# Substitutions in a nanobody designed against ribosomal protein L7ae

The target was the 50S ribosomal protein L7ae from Eubacteriales.

Target sequence: MLNKEKAASLLGLAMKAGQVVSGEFSAEKTIRSGKAHLVILSEDASENTRKKFTNMAVWYKVPVTEFLPKADLGRRIGKGERSVAAVTDKNLAEAIKKQLGIQTEA

Starting nanobody (VHH), numbered sequentially along the chain: QLQLVESGGGLVQAGGSMRLSCAASGSFSDYYDGWHRQAPGKQRELVAAITDDETNYDDSVKGRFTISRDNTKNTVYLQMNSLKVEDTAVYYCARPVWRGGGLYEYWGQGTQVTVSS

This is the structural model for those sequences.
């Protein structure tokens, strides 16, 4: 079952556990280093940001989802508006994916 | 709906060259176009990708494979030179498409490349 509120709450818990990076620079670095387990693009990210991180996530084999407006994404992790975030814990990433109905790796 | 059709595969001797084509119809994405391959008993792997700005290659094919595209023909190519027996695989083209907050890759049917020694 899709549960966006629980997914957003899990994202906040992941941030509290130190397992979220946000912003284009930090997310890019985290994806390229192999530490990202889920990339979250805000629903209203610019087309350039969306294109950049979609391509990067696929090349580095990191799941990517579009989830939350910028304001809400930032608020859930205790920041200002954010277009992109990356979750760095595999178990928390899988839990979020399940709440969003995203197919997990085997 | 987006359809991807690979062509150009076949049998080639080691050291030879082959060019694969991927013709697209239906919806077009501005994201990457990628070539993947799947050897017998192995997982499918991305070997080359192209965007408007850059190309990326798996280390195993760098210097031997070149990805390109012709936007007027909506076609992506993979030029494969200096082919090795290890390059034997089914080659697929793929494009990502966003649907309902999830990213899905659309795949072609694949074209067999067999490299003989």
């Amino acid at each position: 079952m899709l549960n966006k509120e629980k997914a957003a709450s899990l994202l906040g818990l992941a941030m509290k556990a130190g397992q979220v990076v946000s912003g284009e620079f930090s997310a890019e670095k985290t994806i390229r280093s192999g530490k990202a387990h889920l990339v979250i693009l805000s629903e209203d990210a610019s087309e350039n940001t969306r294109k950049k991180f979609t391509n990067m996530a696929v090349w580095y084999k990191v799941p990517v989802t579009e989830f939350l407006p910028k304001a809400d994404l930032g608020r859930r992790i205790g920041k200002g508006e954010r277009s992109v975030a990356a979750v760095t814990d595999k178990n928390l990433a899988e839990a979020i994916k399940k709440q969003l109905g995203i197919q997990t790796e085997a | 709906q987006l359809q991807l059709v690979e062509s150009g595969g076949g049998l080639v001797q080691a050291g030879g060259s082959m060019r694969l084509s991927c013709a697209a119809s239906g919806s077009f994405s501005d994201y990457y176009d990628g070539w993947h391959r799947q050897a017998p008993g192995k997982q499918r792997e991305l070997v080359a990708a192209i965007t408007d700005d850059e190309t990326n290659y798996d280390d195993s094919v760098k210097g031997r494979f070149t990805i390109s595209r012709d936007n007027t023909k909506n076609t992506v190519y993979l030029q494969m030179n200096s082919l090795k027996v290890e390059d034997t695989a089914v080659y697929y083209c793929a494009r990502p498409v966003w649907r309902g907050g999830g990213l899905y890759e659309y795949w072609g049917q694949g074209t067999q490349v067999t490299v003989s020694s």

All structures and changes in binding described here were predicted computationally, and none was measured.

## Design 1: tyrosine in place of both Trp98 and Leu103

Tyrosine in place of both Trp98 and Leu103, in the binder's CDR3, reduced predicted binding relative to the starting design. Trp98 had lain against target Arg50 and Thr54 on a helix and the strand residues Leu41, Val64, Thr65 and Glu66, with a hydrogen bond to Thr54. Leu103 had also touched target Thr54 and Val64. The variant could not be placed reliably, and the effects of the two substitutions could not be separated.

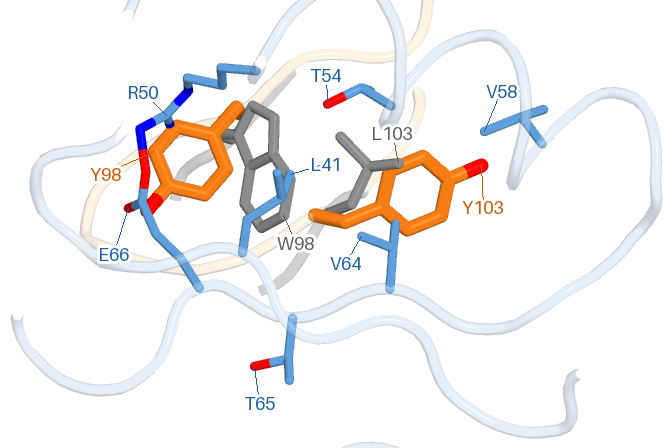
Tyrosine in place of binder Trp98 and Leu103, overlaid on the earlier pose, with old side chains gray, new ones orange and target residues, including Thr54 and Val64, blue. The close-ups each come from a single predicted structure, whose polar contacts are dashed; the text goes by what most predictions agree on, which may be fewer bonds.

## Design 2: threonine in place of Leu103

Threonine in place of binder Leu103 was predicted to destabilize the complex. No dependable pose emerged to show its contacts. Threonine is shorter and more polar than leucine, so it probably covered target Thr54 and Val64 less well.

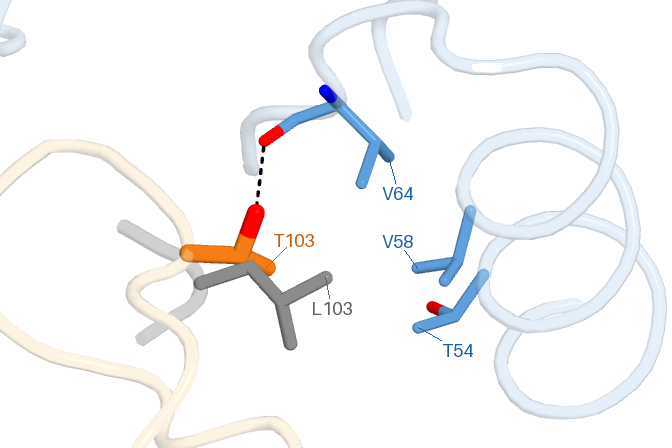
Threonine in place of binder Leu103, with target Thr54, Val58 and Val64.

## Design 3: histidine in place of Trp98

With histidine in place of binder Trp98, predicted binding was reduced. The variant's position on the target was uncertain. Histidine retains an aromatic ring that can form hydrogen bonds, but it may have been too small to span the target's helix and strands as the indole had.

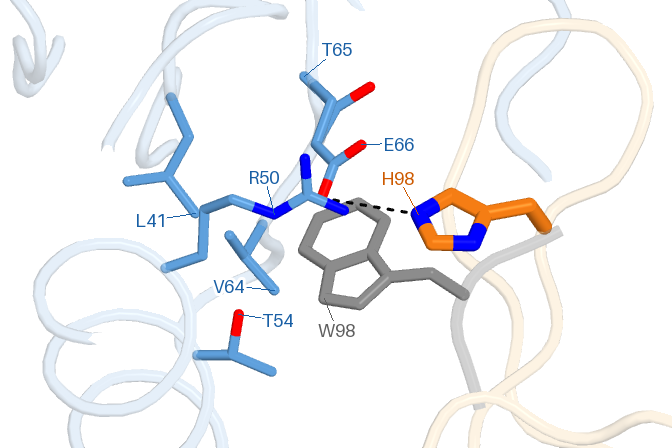
Histidine in place of binder Trp98, with target Leu41, Arg50, Thr54 and Val64 to Glu66.

## Design 4: asparagine in place of Leu103

Asparagine in place of binder Leu103 reduced predicted binding and left the binding geometry unresolved. Because asparagine is close to leucine in size, the result suggested that a polar amide was a poor partner for target Val64 and the methyl group of target Thr54.

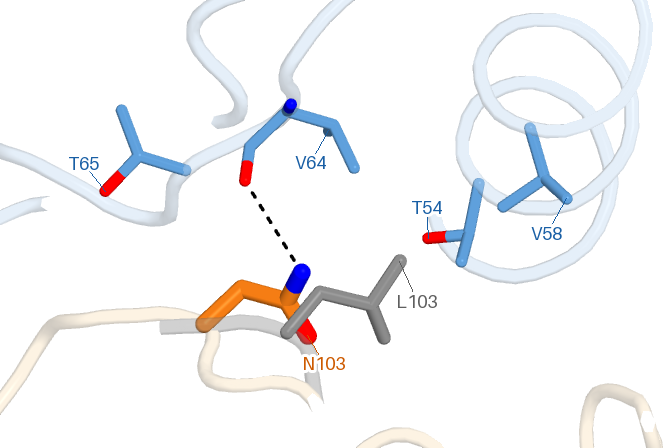
Asparagine in place of binder Leu103, with target Thr54, Val58, Val64 and Thr65.

## Design 5: asparagine in place of Tyr57

Predicted binding was essentially unchanged by asparagine in place of Tyr57 in the binder's CDR2. Both side chains only grazed target Trp59, so the ring had probably contributed little. The substitution was not kept.

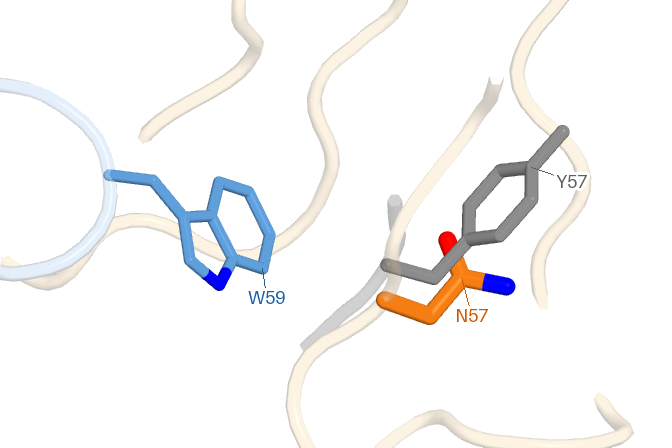
Asparagine in place of binder Tyr57, with target Trp59.

## Design 6: arginine in place of Tyr32 and histidine in place of Leu103

Arginine in place of binder Tyr32, combined with histidine in place of Leu103, was predicted to destabilize the complex. Tyr32, in CDR1, had rested against Asn55 and Val58 of the target helix, and the new contacts could not be assigned with confidence. Losing leucine beside target Thr54 and Val64 was a plausible cause, given designs 2 and 4, but this design isolated neither substitution.

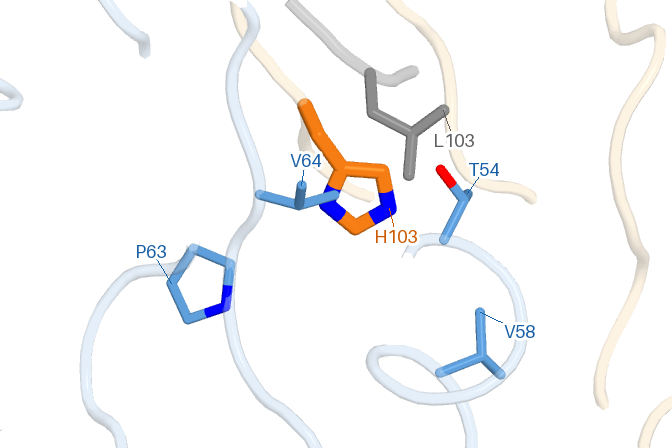
Histidine in place of binder Leu103, with target Thr54, Val58, Pro63 and Val64.

## Design 7: asparagine in place of Trp98

Predicted binding was reduced with asparagine in place of binder Trp98, and no trustworthy arrangement of the complex was obtained. Like histidine and tyrosine, asparagine can form hydrogen bonds but offers less surface than tryptophan, which pointed to broad packing as the main role of this position. The starting design remained the current lead.

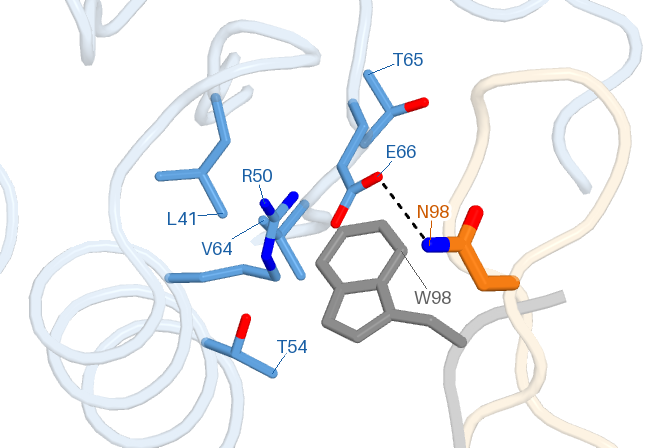
Asparagine in place of binder Trp98, with target Leu41, Arg50, Thr54 and Val64 to Glu66.

## Design 8: isoleucine in place of Gly101

Isoleucine in place of Gly101 in the binder's CDR3 improved predicted binding. The glycine backbone had formed hydrogen bonds with target Thr65 and the main chain of target Glu66. Isoleucine preserved these and added side-chain packing against target Glu66 and Leu100, probably burying more nonpolar surface without disturbing the pairing with the strand. This design became the current lead.

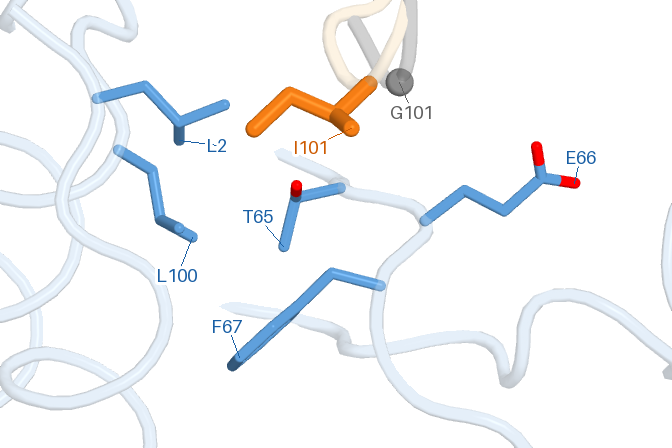
Isoleucine in place of binder Gly101, with target Leu2, Thr65, Glu66, Phe67 and Leu100.

## Design 9: histidine in place of Gly102

Histidine in place of binder Gly102, the next CDR3 residue, left predicted binding about the same. Glycine had made only marginal contact with target Val64, whereas histidine formed a hydrogen bond to the backbone of target Leu100 and leaned on target Ile102. The added contacts brought no evident gain, perhaps because desolvating the ring offset them, and glycine was retained.

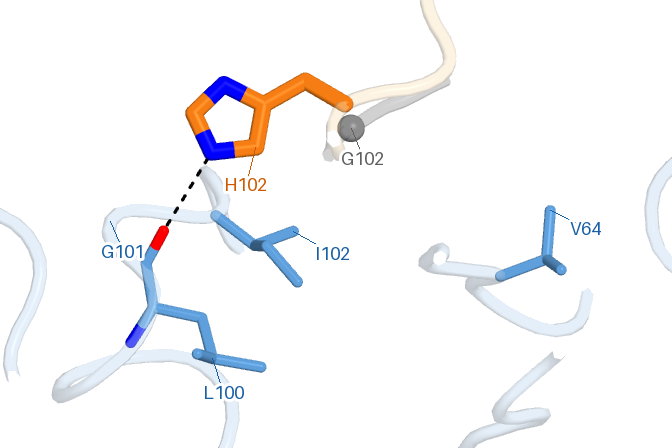
Histidine in place of binder Gly102, with target Val64, Leu100, Gly101 and Ile102.

## Design 10: arginine in place of Tyr32

Arginine in place of binder Tyr32, this time as the only substitution, was predicted to stabilize the complex. Arginine kept the packing against target Asn55 and Val58 and extended it to Trp59. Hydrogen bonds formed from its backbone to target Asn55 and from the arginine to that residue's backbone, and binder Tyr31 also gained contact with Asn55. A long, flexible side chain with a polar tip appeared to suit this partly polar helix face. The result cast further suspicion on histidine at binder position 103 in design 6, although that design lacked Ile101. Arg32 joined Ile101 in the current lead.

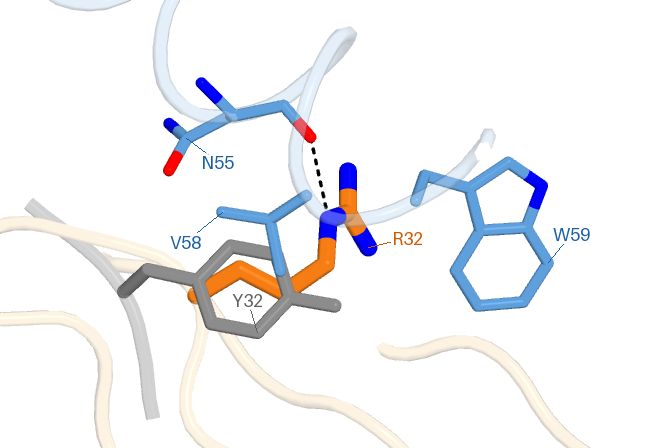
Arginine in place of binder Tyr32, with target Asn55, Val58 and Trp59.

## Design 11: valine in place of Asn56

Valine in place of Asn56 in the binder's CDR2 greatly reduced predicted binding. Both residues sat against target Trp59, and binder Tyr104 even gained a hydrogen bond to the backbone of target Gln103, so the contacts did not explain the loss. Valine, being β-branched, may have fitted the local backbone conformation poorly.

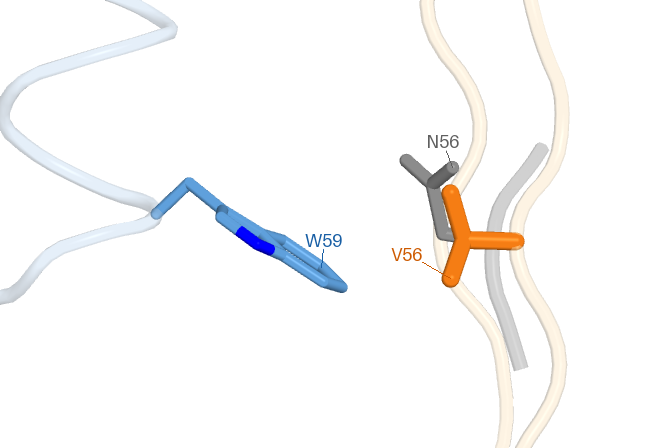
Valine in place of binder Asn56, with target Trp59.

## Design 12: leucine in place of Pro96

Leucine in place of Pro96 in the binder's CDR3 was predicted to destabilize the complex severely. Proline had contacted target Val58, but the leucine variant could not be positioned with any certainty. The cause remained unclear, although a larger nonpolar side chain was evidently not sufficient here.

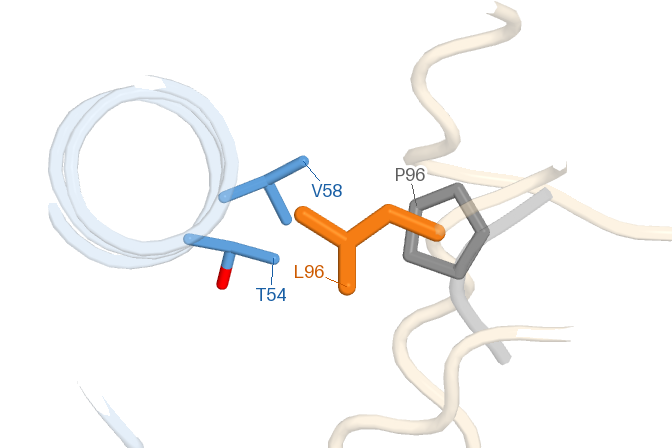
Leucine in place of binder Pro96, overlaid on the earlier pose, with target Thr54 and Val58.

## Design 13: lysine in place of Tyr104

With lysine in place of Tyr104 in the binder's CDR3, predicted binding was reduced. Tyrosine had brushed the target loop residues Gly101, Ile102, Gln103 and Glu105, whereas lysine made no lasting contact with the target, despite the nearby glutamate. The ring may have supplied useful light packing or supported the shape of CDR3.

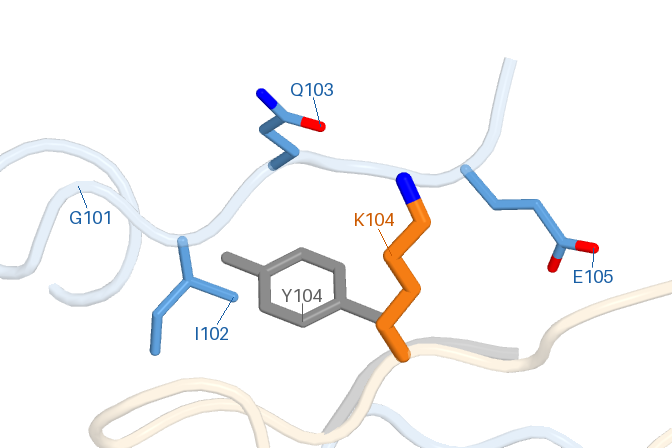
Lysine in place of binder Tyr104, with target Gly101, Ile102, Gln103 and Glu105.

## Design 14: tryptophan in place of Tyr31

Tryptophan in place of Tyr31 in the binder's CDR1 reduced predicted binding. It maintained the packing against target Lys51, Thr54 and Asn55 but lacked tyrosine's hydrogen bond to target Arg50. The backbone hydrogen bond from binder Arg32 to target Asn55 also disappeared. The larger ring thus seemed to cost polar contacts without reaching new partners, and design 10 remained the current lead.

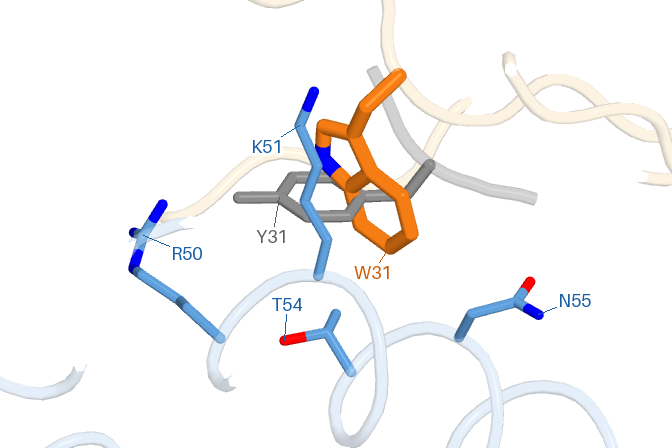
Tryptophan in place of binder Tyr31, with target Arg50, Lys51, Thr54 and Asn55.

## Design 15: tyrosine in place of Pro96

Predicted binding was greatly improved by tyrosine in place of binder Pro96. Tyrosine met target Val58, as proline had, but the contacts of CDR1 were rearranged. Binder Asp30 gained a salt bridge with target Arg50, and binder Arg32 gained packing against target Thr54 and a hydrogen bond to Asn55. Binder Tyr31 lost its hydrogen bond to target Arg50 and its contacts with Lys51 and Thr54. Since leucine had fared so poorly, removing proline was unlikely to explain the gain; the flat aromatic ring may instead have helped to reseat CDR1 on the helix. This design became the current lead.

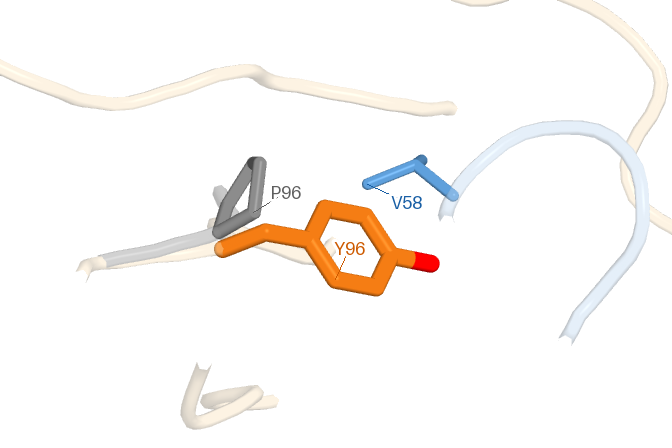
Tyrosine in place of binder Pro96, with target Val58.

## Design 16: histidine in place of Thr51 and lysine in place of Glu105

Histidine in place of binder Thr51 in CDR2, together with lysine in place of binder Glu105 in CDR3, was predicted to stabilize the complex. Threonine had scarcely reached target Asn55, whereas histidine formed a hydrogen bond to it and lay against both it and target Lys51. Binder Glu105 had contacted target Thr104 through packing and a main-chain hydrogen bond. Lysine instead rested against target Glu105 and formed a salt bridge with it, turning a pair of like charges into a complementary one. A salt bridge between binder Asp53 and target Lys51 was lost. Both substitutions were kept, although neither was tested alone and the gain could not be assigned to either.

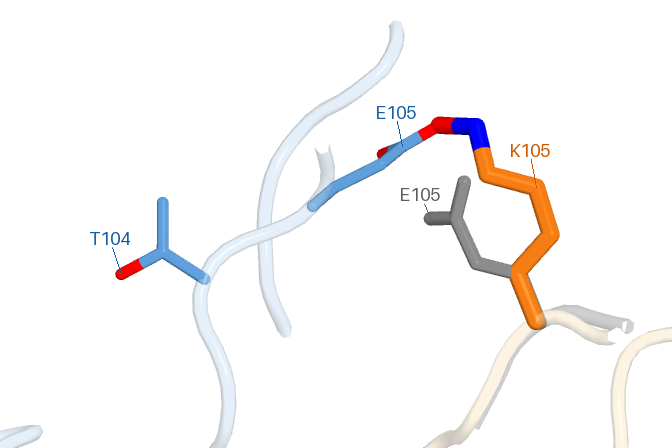
Lysine in place of binder Glu105, with target Thr104 and Glu105.

## The final design and the preferences of the target

Design 16 was the best overall, with predicted binding greatly improved over the start. It carried the new residues Arg32, His51, Tyr96, Ile101 and Lys105.

Final sequence: QLQLVESGGGLVQAGGSMRLSCAASGSFSDYRDGWHRQAPGKQRELVAAIHDDETNYDDSVKGRFTISRDNTKNTVYLQMNSLKVEDTAVYYCARYVWRGIGLYKYWGQGTQVTVSS

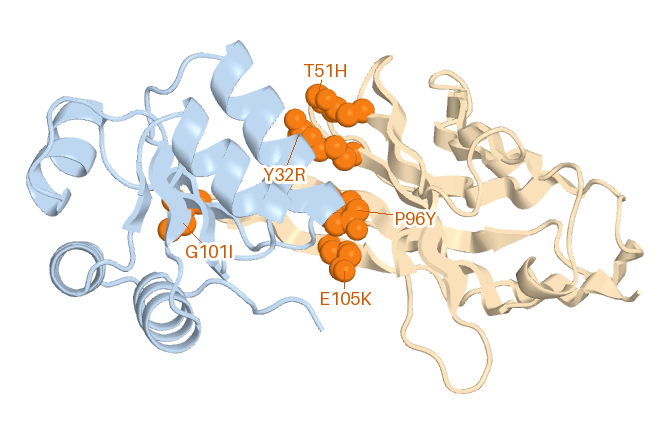
The whole final complex, with the target pale blue, the binder pale orange and side chains that differ from the start as orange spheres.

The predictions favored a binder that covered the surface between the target's helix and neighboring strand with hydrophobic CDR3 side chains. Binder Trp98 and Leu103 shared target Thr54 and Val64, while binder Ile101 combined backbone pairing to the strand with packing against target Leu100.

Along the helix, the favored design placed an aromatic tyrosine at binder position 96 against target Val58 and a long, hydrogen-bonding arginine at position 32 beside target Asn55. Binder His51 and Glu54 also formed hydrogen bonds to that asparagine, and binder Leu46, Ala49 and Asn56 lay against target Trp59. Opposite charges paired binder Asp30 with target Arg50 and binder Lys105 with target Glu105, although neither salt bridge was tested in isolation.

On the binder, the predictions disfavored smaller or more polar residues at 98, polar residues at 103, tryptophan at 31, lysine at 104 and, most strongly, valine at 56 and leucine at 96. Positions 57 and 102 each tolerated the one substitution tried, without benefit.